Shaping a minibinder for an Fe/B12 periplasmic-binding domain-containing protein

The starting design is a helical minibinder of 74 residues that lays its first two helices against an Fe/B12 periplasmic-binding domain-containing protein from Chloroflexota. All structures and binding effects here are computed, not measured.

Target: MDSDFLLRQLEDANATMPSKTIVLWGQGGLLVSSVELLLAMNVGWNVISIPVEQNGLALIQAVDDLNPDVVIIQKDHPRPNSQLPARLIQSHSGLKVITLNLTNNFMEVYSKQSILIRSAADLISAIESGPVNSKHQ

Starting binder: SEEEEEFEYVQNEFSLAYLFFKAAVEKSGSEERREKIREEFRKIVEEYMEKHDFSPRLKRFIRRLLRGMLAELA

Here is the predicted structure of the unmutated complex.
């Protein structure tokens, strides 16, 4: 068996494995389709779109089934569960939830950090941590 | 007026969508891929207009916006 062939096969297999799984939850409109277009440019990102429904149960089930790295939520209509990002991060370690707000162009990033306290500096550092830095200008 | 409010809403939504479309074009490694992305965005906008009951004047405005955006990225 040719070792170069084996190495190439391993590289091909690795190249086909998704490096991130992203669940996109929003109505199929202009913004969601544009986000999907951008995300598709990233090799190794598996983007799975879940249509909006009244109480978020389909999203919660999909997150449980897929264990994604990121959930992106379009925020443009009344939703019965305004606590959905918090619920998702509480139950899924390492999950990042991003909301896109159509009405004011803000993005919100939710995640949970669990930090072992080894010194008082850990608390100070946690206090001094800022939100995810988005370049507003 | 109601028409001016609808124009403003559409313009705001397009501004945000354009940000992501522009990034997709700029991330593209070849002119062939950039042209494909521009054509896909054109289709996305046409479907958007088909799904909404926009006035003919608003549809002309949207098409003018689209032409400007595509020309900017050509």
């Amino acid at each position: 068996m040719d070792s170069d062939f084996l190495l190439r096969q391993l590289e091909d297999a690795n190249a086909t494995m998704p490096s991130k799984t992203i669940v996109l939850w929003g109505q199929g409109g202009l913004l969601v389709s544009s986000v999907e277009l951008l995300l598709a440019m990233n090799v190794g990102w598996n983007v799975i779109s879940i249509p909006v429904e009244q109480n978020g149960l389909a999203l919660i089930q999909a997150v449980d089934d897929l264990n994604p790295d990121v959930v992106i939520i379009q925020k443009d209509h009344p939703r019965p569960n305004s606590q959905l990002p918090a619920r998702l991060i509480q139950s899924h370690s390492g999950l990042k939830v991003i909301t896109l707000n159509l009405t004011n162009n803000f993005m919100e990033v939710y995640s949970k950090q669990s930090i072992l306290i080894r010194s008082a500096a850990d608390l100070i550092s946690a206090i001094e941590s800022g939100p995810v830095n988005s370049k507003h200008q | 007026s109601e028409e001016e409010e609808e124009f403003e809403y559409v313009q705001n939504e397009f501004s945000l969508a354009y940000l992501f479309f522009k990034a997709a074009v700029e991330k593209s490694g070849s002119e062939e891929r950039r042209e494909k992305i521009r054509e896909e965005f054109r289709k996305i906008v046409e479907e958007y207009m088909e799904k909404h009951d926009f006035s003919p004047r608003l549809k002309r405005f949207i098409r003018r916006l689209l032409r400007g955006m595509l020309a900017e990225l050509a």

The binder covers a largely hydrophobic helical surface formed by the target's Leu30, Leu31, Ser33, Ser34, Val35, Leu37, Leu38 and Met41, and also reaches target Leu102 and Asn105. Every replacement below is made in the binder, and each design is compared with the baseline, the best design so far.

Q: Binder Leu16 rests against target Leu31, Leu102 and Asn105. Would changing leucine 16 to glutamine disrupt binding?

A: No, predicted binding looks undisturbed, and the baseline stays. Gln16 hydrogen-bonds to the target's Asn105 and Leu102 backbone, which may offset the lost hydrophobic packing.

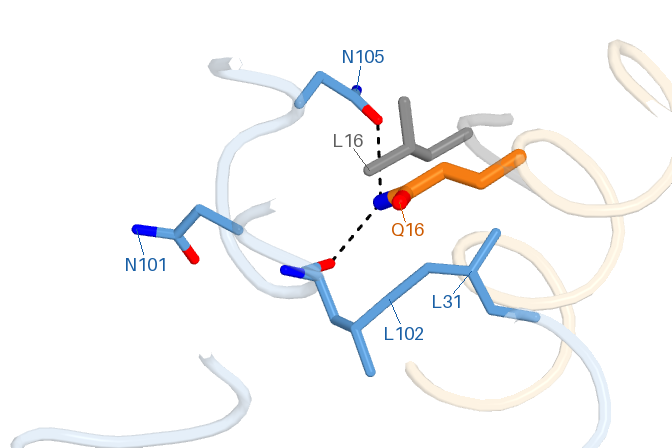
Leucine 16 to glutamine, with the old side chain gray, the new one orange, and target Leu31, Leu102 and Asn105 blue. Each close-up shows one of several predicted models, with close polar atoms joined by dashes; the description keeps to bonds found in a majority of the models.

Q: Binder Ala17 touches target Leu30. If we change alanine 17 to glutamate, should we expect improvement?

A: No, expect a decline. No reliable bound arrangement emerges, perhaps because a longer, charged side chain fits poorly beside the target's leucines.

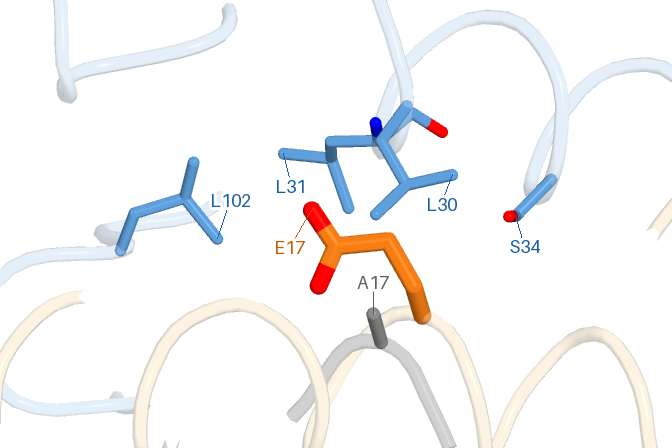
Alanine 17 to glutamate, near target Leu30, Leu31, Ser34 and Leu102.

Q: Binder Glu13 and Phe41 contact target Leu30, Phe20 covers target Leu31, Ser34, Val35 and Leu38, and Ser28 grazes target Met41. What would you expect from glutamate 13 to methionine, phenylalanine 20 to valine, serine 28 to tryptophan and phenylalanine 41 to aspartate?

A: Much weaker predicted binding. The binder cannot be placed with confidence. Stripping two aromatic rings from a hydrophobic interface is a plausible cause, though no replacement is isolated.

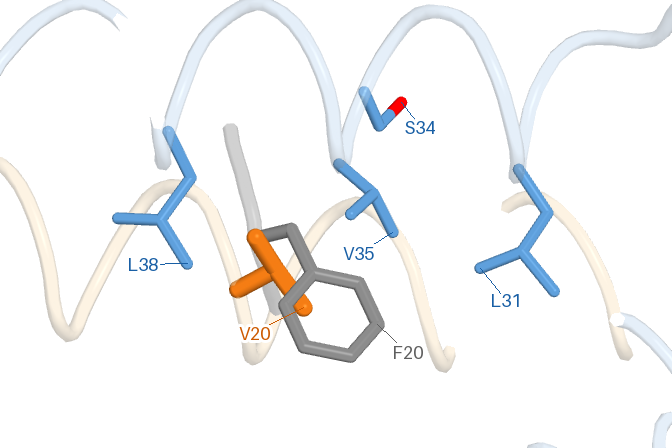
Phenylalanine 20 to valine, with target Leu31, Ser34, Val35 and Leu38.

Q: Alongside binder Glu13 and Phe20, Ala24 meets target Leu37 and Leu38, and Ile44 meets target Leu30 and Ser33. What happens with glutamate 13 to leucine, phenylalanine 20 to asparagine, alanine 24 to asparagine and isoleucine 44 to leucine?

A: Predicted binding gets far weaker, with no dependable pose. The polar asparagines may be to blame, since the leucine side chains they would face offer no hydrogen bonds.

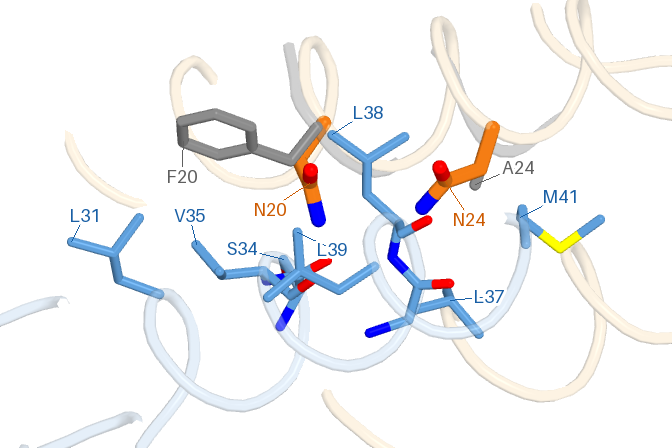
Phenylalanine 20 and alanine 24 to asparagine, laid onto the earlier pose near target Leu31, Leu37 and Leu38.

Q: Is isoleucine 44 to alanine, facing target Leu30 and Ser33, beneficial, detrimental or neutral?

A: Neutral in the prediction, so Ile44 stays. Ala44 only brushes those residues, suggesting that this packing contributes little.

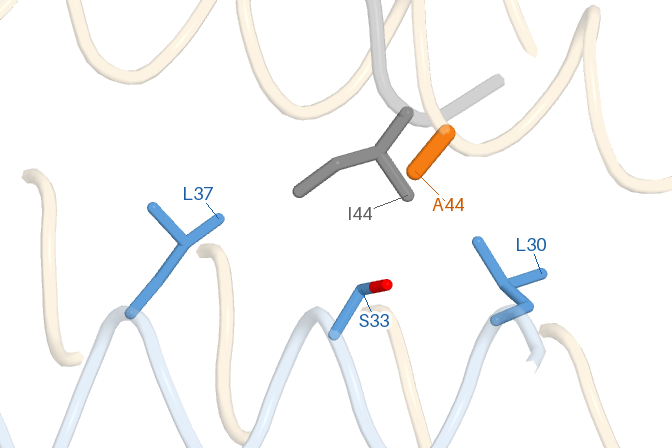
Isoleucine 44 to alanine, beside target Leu30, Ser33 and Leu37.

Q: Does alanine 17 to arginine, at the contact with target Leu30, make the binder less effective?

A: Yes, it is predicted to be far less effective, and its placement is uncertain. Both charges have now fared poorly here, which suggests crowding or the cost of burying a charge.

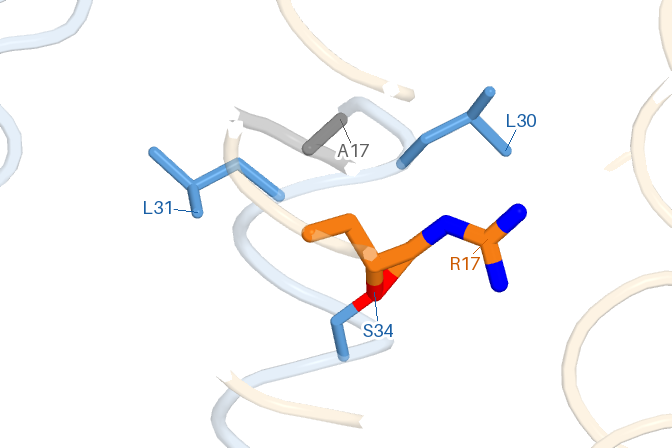
Alanine 17 to arginine, with target Leu30, Leu31 and Ser34.

Q: Would alanine 17 to serine, again against target Leu30, disrupt binding?

A: No, it enhances predicted binding, and Ser17 enters the baseline. It keeps the same contact, so packing alone does not explain the gain. Serine is probably small enough to fit while offering a hydroxyl for hydrogen bonding.

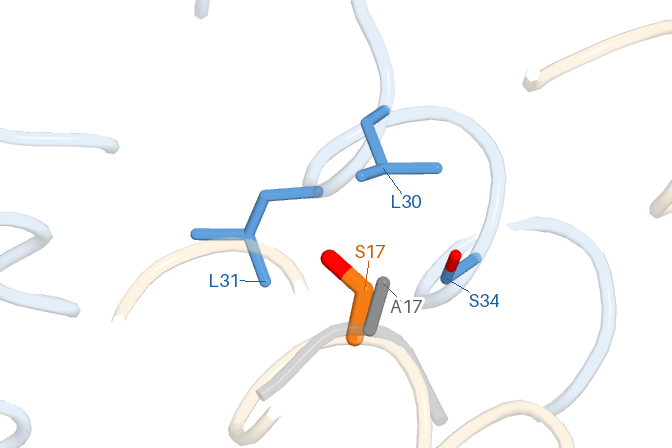
Alanine 17 to serine, with target Leu30, Leu31 and Ser34.

Q: Binder Tyr9 lies against target Leu102, Ser17 against target Leu30, and Ile44 now against target Leu30, Ser33 and Leu37. Should we expect improvement from tyrosine 9 to valine, serine 17 to histidine and isoleucine 44 to glutamine?

A: No, expect a steep decline. No convincing complex forms in the model. Histidine may be too large for position 17, though the other replacements could contribute.

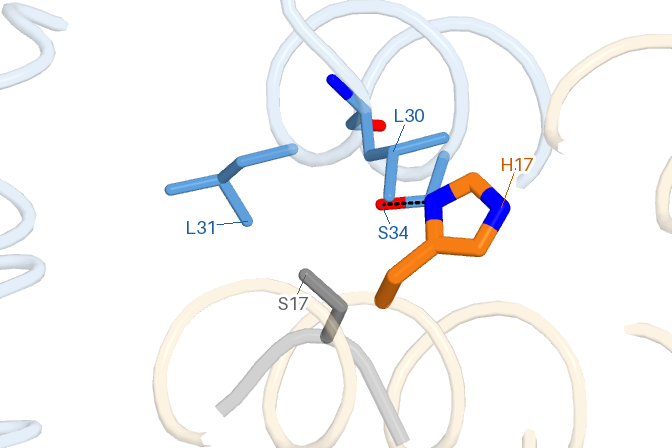
Serine 17 to histidine, near target Leu30, Leu31 and Ser34.

Q: Binder Phe20 sits among target Leu31, Ser34, Val35 and Leu38. What, if anything, would phenylalanine 20 to tryptophan do to binding strength?

A: It is predicted to weaken it greatly, leaving no trustworthy pose. Tryptophan is also aromatic and hydrophobic, so its greater size or different shape is the likely problem.

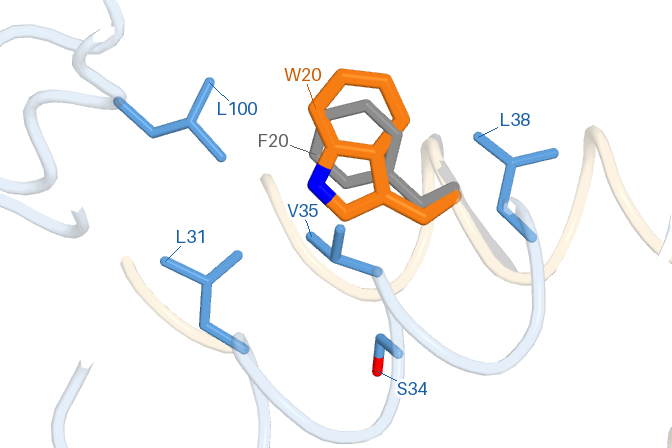
Phenylalanine 20 to tryptophan, among target Leu31, Ser34, Val35, Leu38 and Leu100.

Q: Binder Asn12 hydrogen-bonds to the backbone of target Thr103. What happens if we go with asparagine 12 to arginine?

A: Predicted binding is roughly unchanged, and the baseline holds. Arg12 merely skims target Leu102, Thr103 and Asn105, so the hydrogen bond seems dispensable.

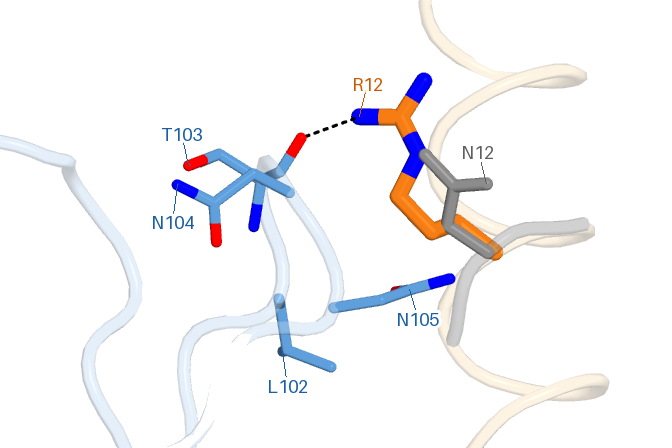
Asparagine 12 to arginine, beside target Leu102, Thr103 and Asn105.

Q: Binder Glu13 contacts target Leu30 and Leu102, Ala23 target Leu38, Phe41 target Leu30, and Ile44 target Leu30, Ser33 and Leu37. Taken together, are glutamate 13 to proline, alanine 23 to arginine, phenylalanine 41 to valine and isoleucine 44 to valine beneficial, detrimental or neutral?

A: Strongly detrimental, as computed, with the binder's position unresolved. Proline may distort the first helix and the valines may leave gaps, but these effects cannot be separated.

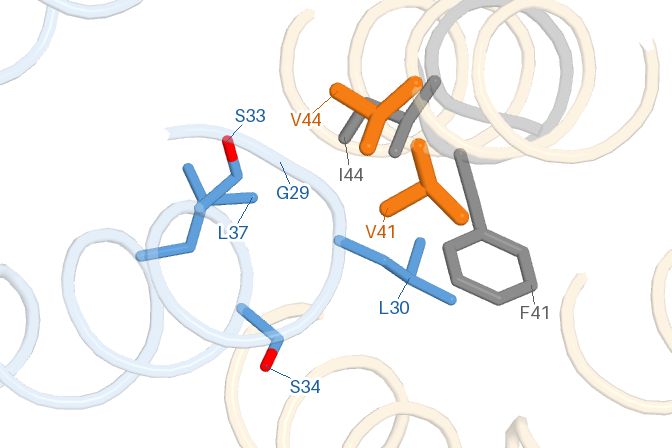
Isoleucine 44 and phenylalanine 41 to valine, near target Leu30, Ser33 and Leu37.

Q: Binder Lys36 has no lasting target contact, Ile37 touches target Met41, and Glu40 touches target Leu37. Do lysine 36 to arginine, isoleucine 37 to valine and glutamate 40 to lysine make the binder less effective?

A: No, it is predicted to be more effective, and all three carry forward. Val37 and Lys40 both lean on target Leu37, while Arg36 has no consistent partner. The more positive surface may suit nearby target Asp2, though these contacts do not establish that.

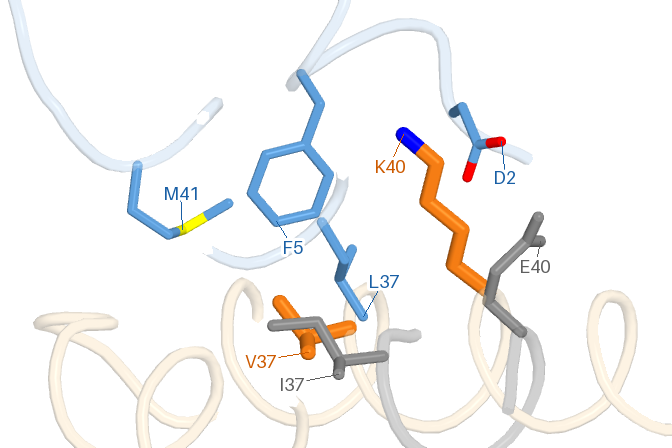
Isoleucine 37 to valine and glutamate 40 to lysine, with target Asp2, Phe5, Leu37 and Met41.

Q: Binder Ser28 just reaches target Met41. Would serine 28 to alanine disrupt binding?

A: No, modelled binding improves, and Ala28 joins the baseline. The contact remains faint and does not explain the result. Alanine's preference for helices may steady the binder.

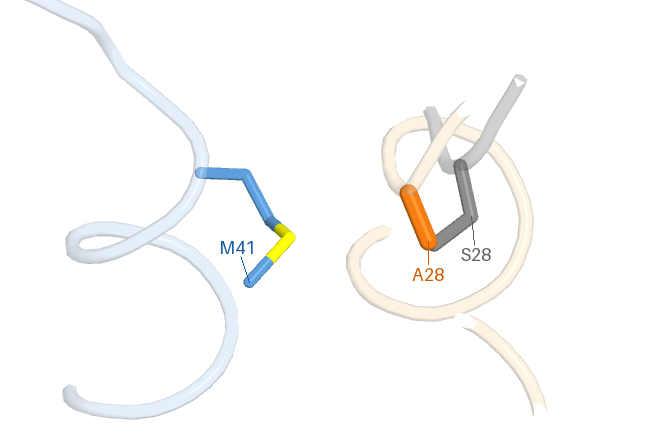
Serine 28 to alanine, beside target Met41.

Q: Binder Asn12 now grazes target Leu102, Thr103 and Asn105, Ala23 meets target Leu38, Tyr48 meets target Leu30, and Phe61 has no regular target contact. Should we expect improvement from asparagine 12 to arginine, alanine 23 to glycine, tyrosine 48 to tryptophan and phenylalanine 61 to tyrosine?

A: Yes, improvement is expected, and all four are kept. Trp48 spans target Gly29 and Leu30, Arg12 and Gly23 touch the target only lightly, and Tyr61 makes no persistent contact. Elsewhere, binder Ser15 gains a hydrogen bond to target Asn105 and Phe20 reaches target Leu100, while Ile44 leaves target Leu30. The broader ring or a small shift in seating may help, but no single replacement can be credited.

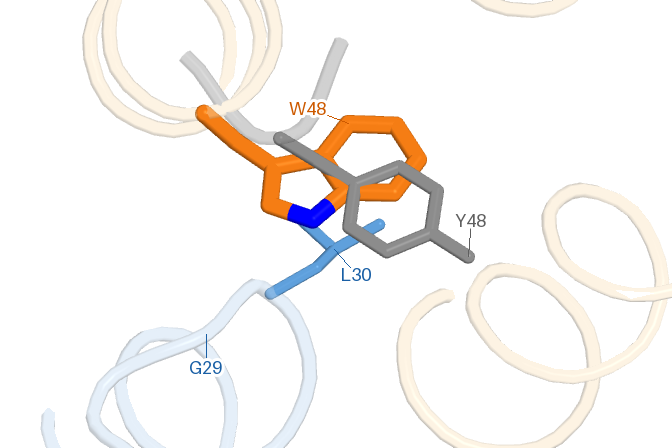
Tyrosine 48 to tryptophan, with target Gly29 and Leu30.

Q: Binder Leu16 contacts target Leu31, Leu102 and Asn105, Arg33 brushes target Met41, and Asp53 sits in a loop without a steady target partner. What would you expect from leucine 16 to lysine, arginine 33 to glutamate and aspartate 53 to glycine?

A: Weaker predicted binding, so the baseline stands. Lys16 lies along target Leu31, Asn101 and Leu102 and hydrogen-bonds to the target backbone at Asn101 and Asn104, while Glu33 rests on target Met41. However, binder Ser15 loses target Asn105 and Phe20 loses target Leu100, which may outweigh the new bonds.

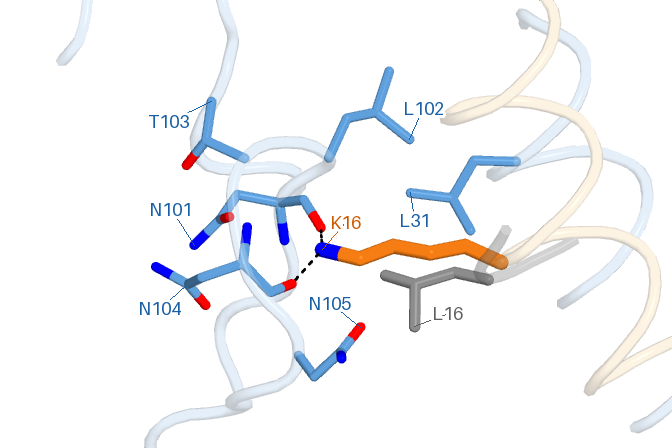
Leucine 16 to lysine, near target Leu31, Asn101, Leu102 and Asn104.

Q: Binder Leu16 has those same three partners, Glu32 has no stable target contact, and Ile44 touches target Ser33. What happens with leucine 16 to valine, glutamate 32 to arginine and isoleucine 44 to alanine?

A: Computed binding gets weaker, and none is kept. Val16 retains target Leu31 and Asn105 but misses Leu102, and Ala44 skims target Leu30 and Ser33. Binder Val45 gains target Leu30, while Val37 loses target Leu37. Since Ala44 was neutral in an earlier baseline, the shorter Val16 is a reasonable suspect.

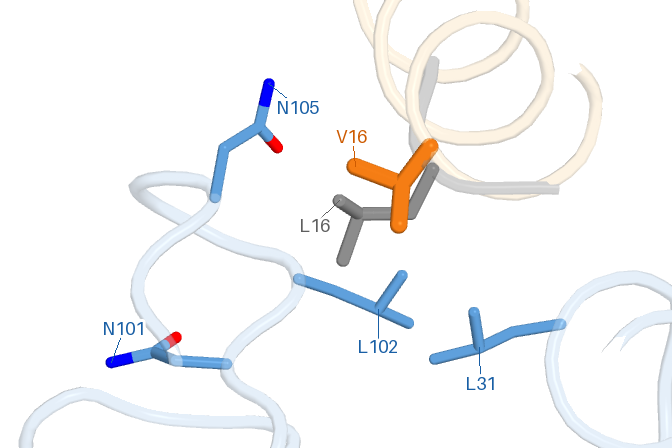
Leucine 16 to valine, near target Leu31, Leu102 and Asn105.

The best design carries Arg12, Ser17, Gly23, Ala28, Arg36, Val37, Lys40, Trp48 and Tyr61, and is predicted to bind far better than the start.

Final binder: SEEEEEFEYVQREFSLSYLFFKGAVEKAGSEERRERVREKFRKIVEEWMEKHDFSPRLKRYIRRLLRGMLAELA

In its confidently modelled interface, binder Glu13 and Ser17 hydrogen-bond to the backbone of target Leu31, and binder Arg36 forms a salt bridge with target Asp2.

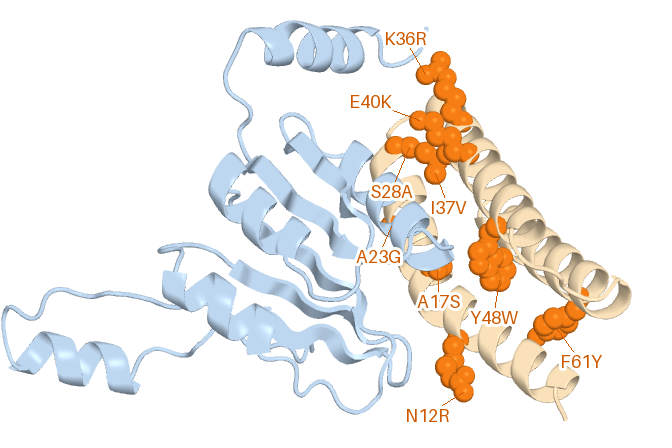
The final complex, with the target pale blue, the binder pale orange, and side chains that differ from the start as orange spheres.

For this target, the predictions favor a closely fitted hydrophobic face. On the binder's first helix, that means phenylalanine at 20, a small residue at 17, preferably serine, and alanine at 28. Position 16 appears to need enough reach for target Leu102, which leucine and glutamine both supply. On the second helix, the favored design covers target Leu30 with Phe41 and Trp48, meets target Leu37 with Val37 and Lys40, and offers Arg36 to target Asp2, although these positions were only changed in groups. Binder positions 12 and 44 are more forgiving. The predictions argue against large or charged residues at 17 and tryptophan at 20 and, less directly, against small or polar substitutes for Phe20 and Phe41.